# Swap by swap: an antibody Fv against a YCII-related protein

The target is a bacterial YCII-related domain-containing protein.

Target sequence: MAKTLFAVLNTRGPNWDDSKPMEEQVDWRAHADFMNGLAAEGFVLLGGPFKGTRDVLLVVRAEDRQEVEARLSPDCWVVKGLLRNLRIEPWELRLGSLDP

Starting Fv, with VH and VL each numbered sequentially: VH: QVQLQQSGAELVRAGSSVKMSCKASGYIFLLFAMNWVKQRPGQGLEWIGYIIPKYGDTSYNEKFKGKTTLTVDRSSSTAYMQLRSLTSEDAAVYFCARDPPYNTYFRDEDGNSWGQGTTLTVSS VL: DIQMTQTTSSLSASLGDRVTISCRASQDIDDYLNWYQQKPDGTVKLLIYYADDLYSGVPSRFSGSGSGTDYSLTISNLEHEDIATYFCQQVRKGKYTFGGGTKLEIK

All structures and outcomes here are computed predictions, untested in the lab.

## VH Ile52Asp

VH Ile52Asp ranks far lower than the starting design, which is the reference until a mutant outranks it. In CDR-H2, the isoleucine rests against target Lys80. Aspartate might seem a natural partner for lysine, but the mutant has no reliably predicted pose, suggesting that nonpolar packing matters more here.

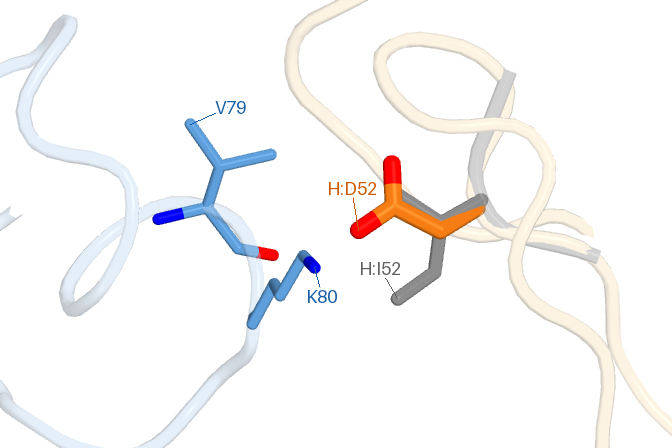
VH Ile52Asp overlaid on the reference pose, with the old side chain gray, the new one orange, and target Val79 and Lys80 blue. Only one of the repeated predictions is pictured each time, with dashes for its possible hydrogen bonds; the text follows the consensus of the predictions, so the two can differ.

## VH Asn103Thr + Thr104Trp + Arg107Asp

Together, VH Asn103Thr + Thr104Trp + Arg107Asp give a much weaker expected binder. CDR-H3 sheds a like-charge encounter with target Arg65, but VH 103 and 104 lose their hydrogen bonds to target Asn85, and VH Tyr105 loses some packing. The tryptophan lies against target Ser73 and Val78, so the loop may have slipped off the strand.

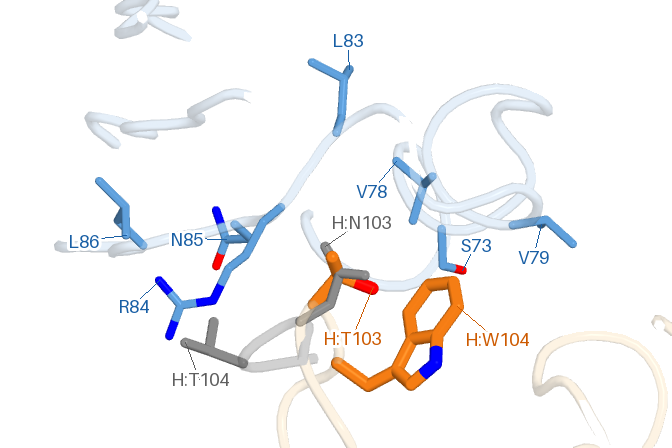
VH Asn103Thr + Thr104Trp with target Ser73, Val78, Arg84 and Asn85.

## VL Lys93Gly

VL Lys93Gly ranks level with the reference. This CDR-L3 position bonds to target Pro14 backbone to backbone, which glycine can also do. Lysine stays for now.

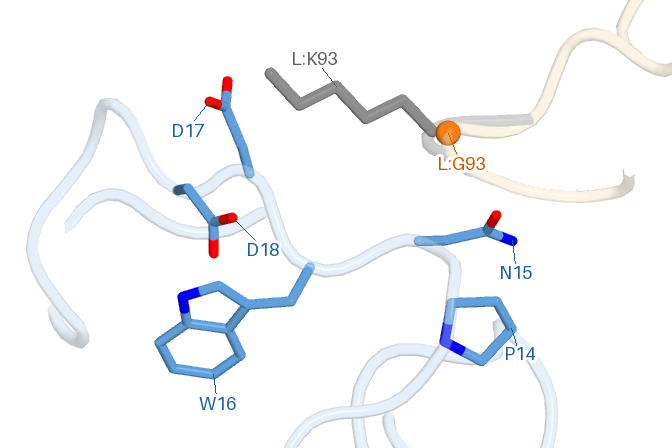
VL Lys93Gly beside target Pro14 through Asp18.

## VL Gly94Asp

With VL Gly94Asp, the Fv ranks far lower. The glycine backbone hydrogen-bonds to target Asn15, whereas the mutant cannot be placed with confidence. Perhaps this part of CDR-L3 lacks room for a side chain or needs glycine's flexibility.

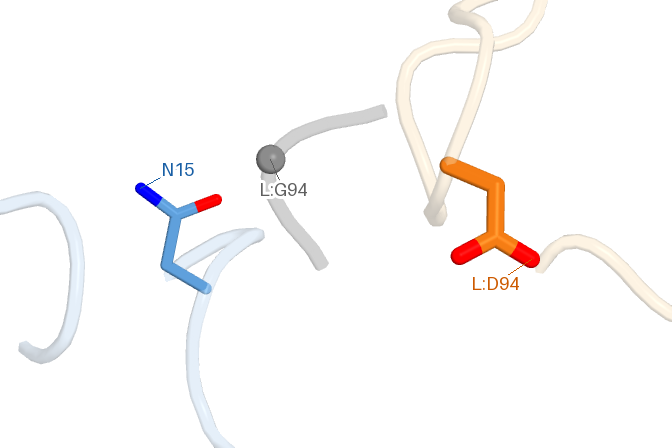
VL Gly94Asp overlaid on the reference pose near target Asn15.

## VH Tyr50Phe + Tyr55Glu + Tyr105Asp

VH Tyr50Phe + Tyr55Glu + Tyr105Asp is expected to be a much weaker binder. VH Tyr50 only grazes the target, but VH Tyr55 covers target Cys76, Val79 and Lys80, and VH Tyr105 nestles against target Leu72, Val78 and Ile88. Putting acids on these largely nonpolar patches plausibly explains why no dependable pose emerges, though no swap can be singled out.

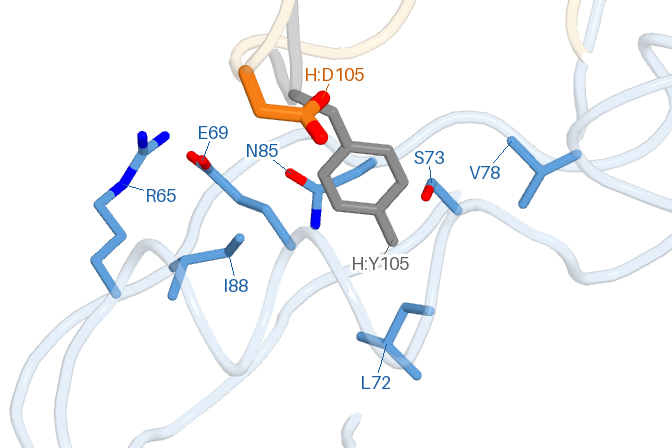
VH Tyr105Asp with target Glu69, Leu72, Val78 and Ile88.

## VH Tyr50Glu + VH Asn103Ser + VL Asp53Asn

The mutant VH Tyr50Glu + VH Asn103Ser + VL Asp53Asn ranks far lower. In the reference, VH Asn103 bonds to the target's Asn85 backbone, while VH Tyr50 and VL Asp53 merely brush target Asn15 and Arg84, respectively. The new pose is too uncertain to reveal which change does the damage.

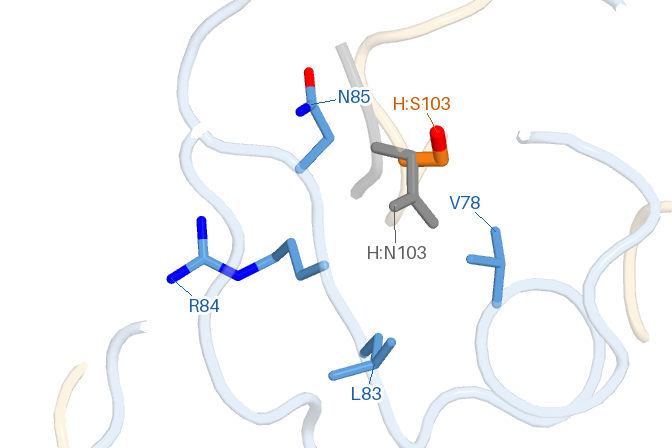
VH Asn103Ser near target Arg84 and Asn85.

## VL Val91Gln

VL Val91Gln leaves the ranking essentially unchanged. Both side chains make only glancing contact from CDR-L3 with target Pro14 and Asn15, and the new amide finds no bonding partner on the target. Valine stays.

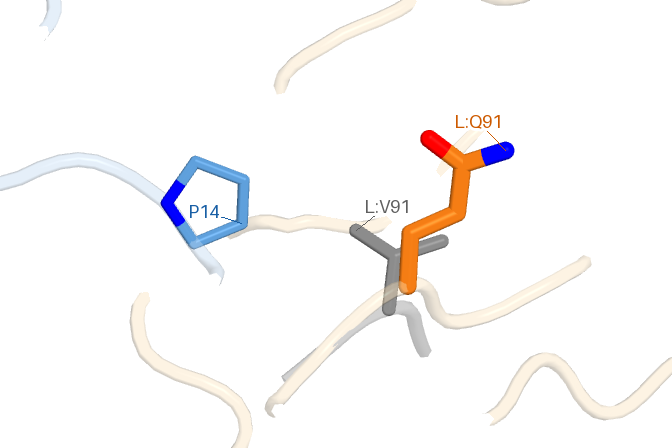
VL Val91Gln beside target Pro14.

## VH Tyr105Gln

VH Tyr105Gln ranks higher and becomes the reference. The tyrosine's broad packing between helix and strand gives way to hydrogen bonds with target Ser73 and Asn85, while contact with Glu69 persists.

Next door, VH Thr104 gains packing against target Arg87 and Ile88 but loses a bond to Asn85, and VH Tyr102 and Asn103 lose some packing. The benefit may reflect CDR-H3 resettling as much as the new amide.

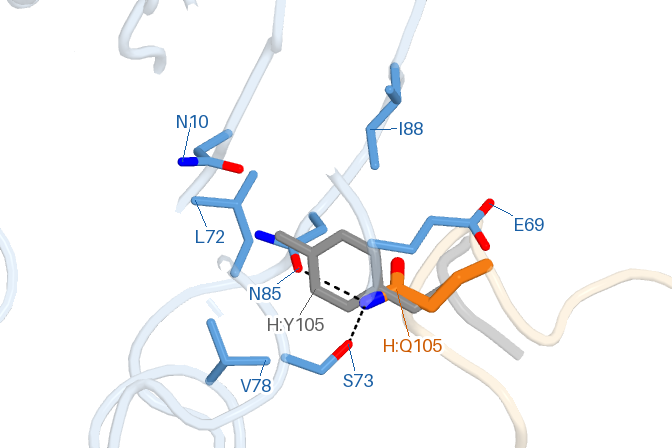
VH Tyr105Gln among target Glu69, Ser73, Asn85 and Ile88.

## VH Asp57Asn

VH Asp57Asn yields a much weaker predicted binder. The CDR-H2 aspartate forms a salt bridge with target Lys80. Asparagine is similar in shape but neutral, and no convincing pose remains, which points to the charge as the important feature.

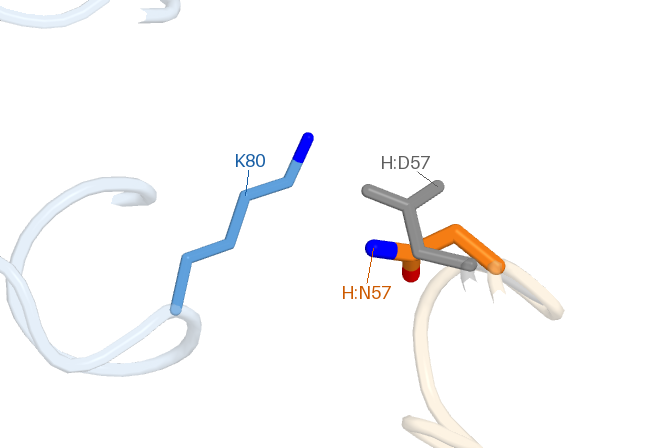
VH Asp57Asn overlaid on the reference pose near target Lys80.

## VL Tyr50Ala

With VL Tyr50Ala, the design ranks higher, and the swap is carried forward. The CDR-L2 tyrosine leans on target Arg84, which alanine hardly reaches. Meanwhile, VH Tyr102 regains contact with target Pro14, and VL Lys93 meets target Asp17. Removing the ring may let neighboring loops settle closer.

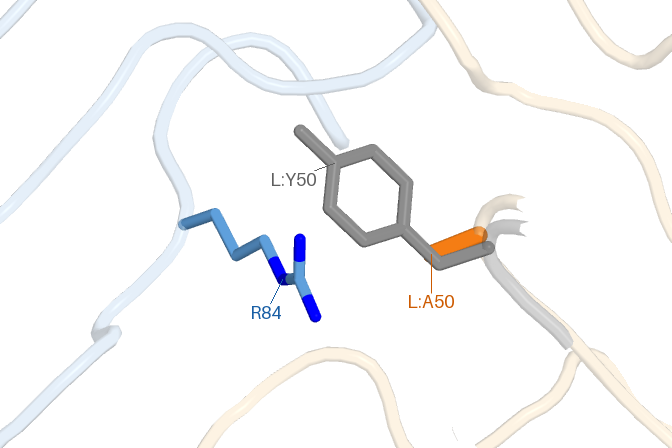
VL Tyr50Ala beside target Arg84.

## VH Gln105Tyr

The reversal VH Gln105Tyr ranks about the same, so glutamine stays. Tyrosine recovers its broad packing, while VH Thr104 lets go of target Arg87 and Ile88. With VL Ala50 present, the two arrangements seem comparable, suggesting that glutamine's earlier advantage depends on context.

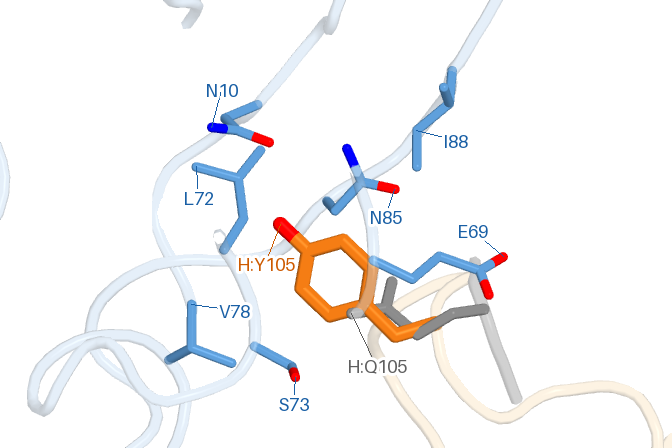
VH Gln105Tyr among target Glu69, Leu72, Val78 and Asn85.

## VL Lys93Gly on the current reference

VL Lys93Gly again makes no real difference to the ranking and is not kept. Packing against target Asp17 disappears, apparently at little cost, while the backbone bond to Pro14 survives.

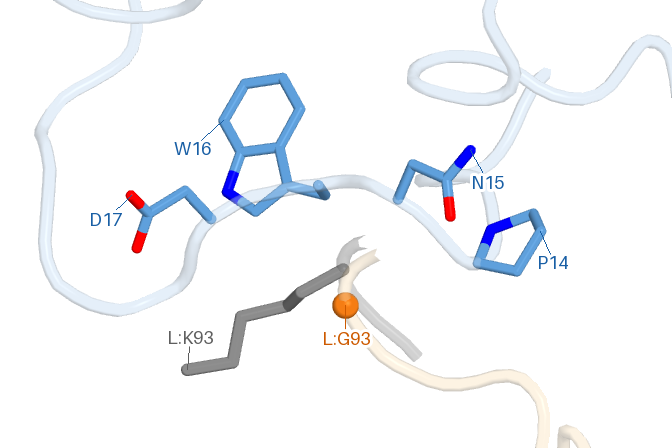
VL Lys93Gly beside target Pro14 through Asp17.

## VH Ile52Leu

VH Ile52Leu is expected to bind about as well as the reference, which keeps isoleucine. Leucine preserves the packing against target Lys80. Set beside the aspartate result, this suggests that hydrophobic character matters more than exact branching.

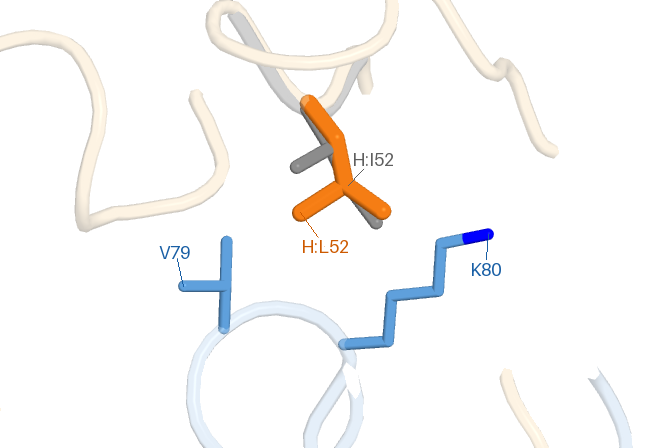
VH Ile52Leu with target Val79 and Lys80.

## VL Lys93Glu

Reversing a charge with VL Lys93Glu leaves the ranking about level, and the reference stands. Glutamate keeps the backbone bond to target Pro14 and adds a hydrogen bond to the Asp18 backbone, but sits near the negative charges of target Asp17 and Asp18. Repulsion and new bonding may cancel.

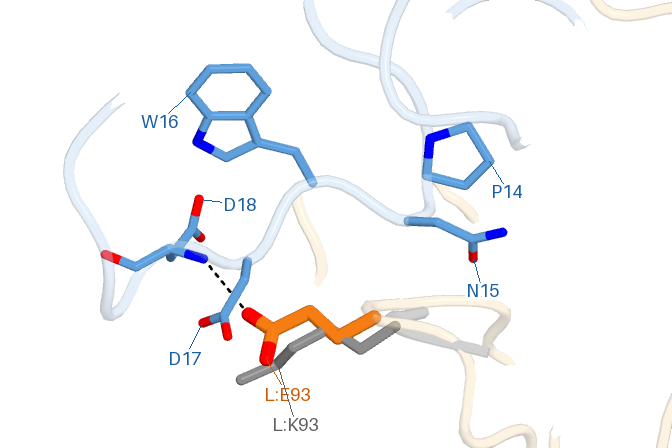
VL Lys93Glu near target Pro14, Asp17 and Asp18.

## VH Phe106Asp + VL Tyr32Trp + VL Lys93Gln

VH Phe106Asp + VL Tyr32Trp + VL Lys93Gln ranks far lower. In CDR-L1, tryptophan still covers target Gly13 and Pro14 but lacks tyrosine's hydrogen bond to the Arg12 backbone. VH 106 loses its faint contact with target Ser73, and nearby CDR-H3 residues loosen their hold on the strand. Since VL 93 tolerates other swaps, the remaining two are likelier causes.

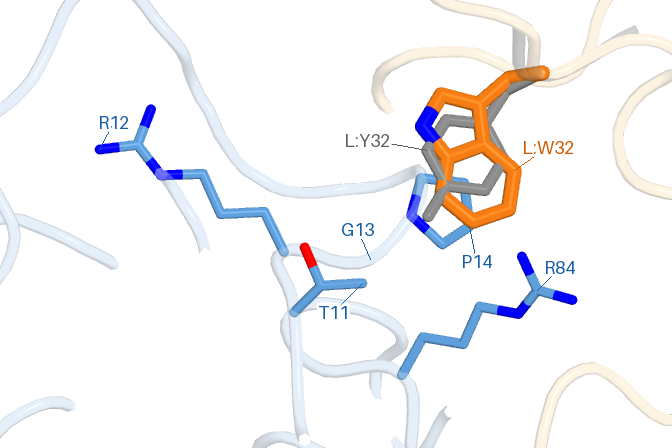
VL Tyr32Trp with target Arg12, Gly13, Pro14 and Arg84.

## VL Asp30Tyr + Lys93Gly + Tyr96Arg

Combining VL Asp30Tyr + Lys93Gly + Tyr96Arg gives a stronger expected binder and a new reference. VL 30 trades its salt bridge with target Arg54 for packing, and VL Gly93 keeps the backbone bond to target Pro14. VL Arg96 hydrogen-bonds to target Asn15, which the tyrosine scarcely reaches, and VH Tyr50 now bonds there too.

A better hold on Asn15 may outweigh bonds lost elsewhere, from VH Lys54 to target Pro74 and from VL Arg92 to target Pro14, but the credit belongs to the combination.

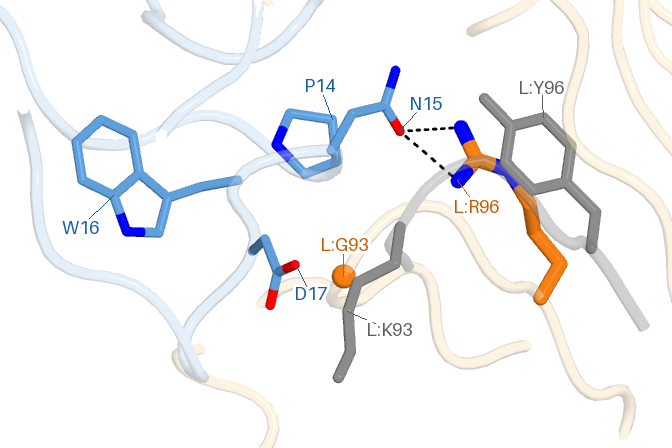
VL Lys93Gly + Tyr96Arg beside target Pro14 and Asn15.

## VH Asn103Ser

On its own, VH Asn103Ser ranks on a par with the reference and is not adopted. Serine preserves both the packing against target Asn85 and the bond to its backbone. This hints that the other swaps drove the drop in the earlier mutant containing it, although the background has changed.

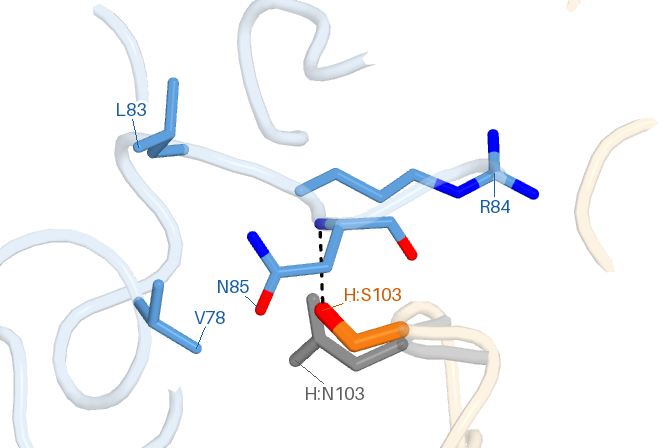
VH Asn103Ser with target Leu83, Arg84 and Asn85.

## VH Asn103Asp

VH Asn103Asp ranks lower. Aspartate still touches target Asn85 but loses the bond to its backbone, and VH Thr104 loses contact with target Ile88. Asparagine and serine side chains can donate a hydrogen bond, whereas charged aspartate cannot, a likely reason for the difference.

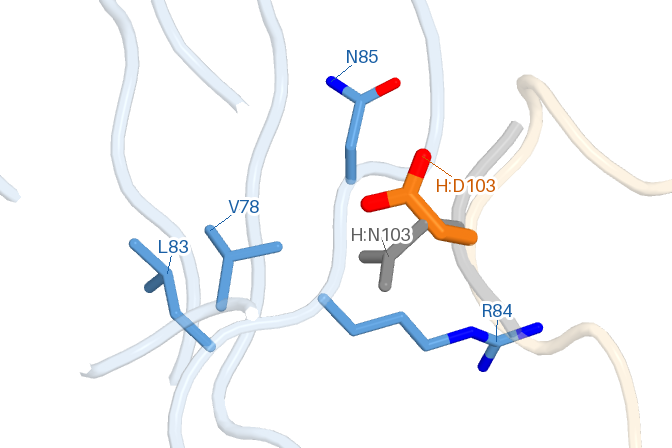
VH Asn103Asp with target Leu83, Arg84 and Asn85.

## The final design

The best design carries VH Tyr105Gln and VL Asp30Tyr + Tyr50Ala + Lys93Gly + Tyr96Arg. It ranks far higher than the start, and its interface is confidently predicted.

Final Fv: VH: QVQLQQSGAELVRAGSSVKMSCKASGYIFLLFAMNWVKQRPGQGLEWIGYIIPKYGDTSYNEKFKGKTTLTVDRSSSTAYMQLRSLTSEDAAVYFCARDPPYNTQFRDEDGNSWGQGTTLTVSS VL: DIQMTQTTSSLSASLGDRVTISCRASQDIYDYLNWYQQKPDGTVKLLIYAADDLYSGVPSRFSGSGSGTDYSLTISNLEHEDIATYFCQQVRGGKRTFGGGTKLEIK

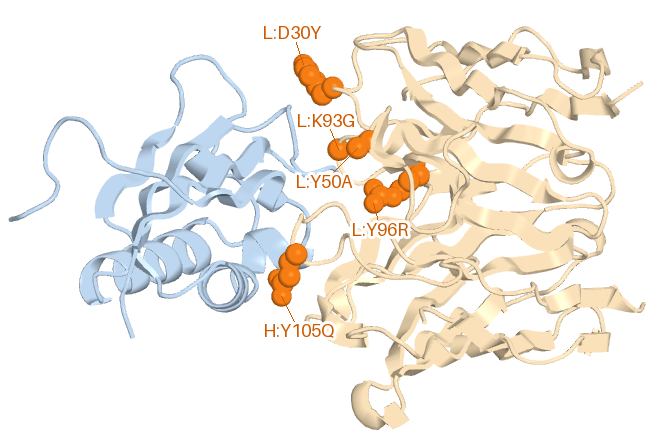
The final complex, with the target pale blue, the Fv pale orange and side chains that differ from the start as orange spheres.

## What this target wants

Around the target's helical Val79 and Lys80, the predictions favor an aliphatic side chain at VH 52 and a negative charge at VH 57, with VH Tyr55 packing alongside. Along the strand at target Asn85, they favor a small hydrogen-bond donor at VH 103 and backbone pairing by VH Thr104. Either glutamine or tyrosine suits VH 105.

On the target's Arg12 to Asp18 stretch, the favored design uses VL Tyr32, a salt bridge from VL Arg92, and the backbones of VL 93 and 94. VL 93 accepts varied side chains, while VL 94 looks best left as glycine. Alanine is preferred to tyrosine at VL 50, and VL Tyr30, Gly93 and Arg96 are favored as a set.

The predictions argue against neutralizing VH Asp57 or placing aspartate at VH 52, VH 103 or VL 94. Even beside a target lysine or arginine, an added acid appears to be a poor trade for existing packing or a backbone hydrogen bond.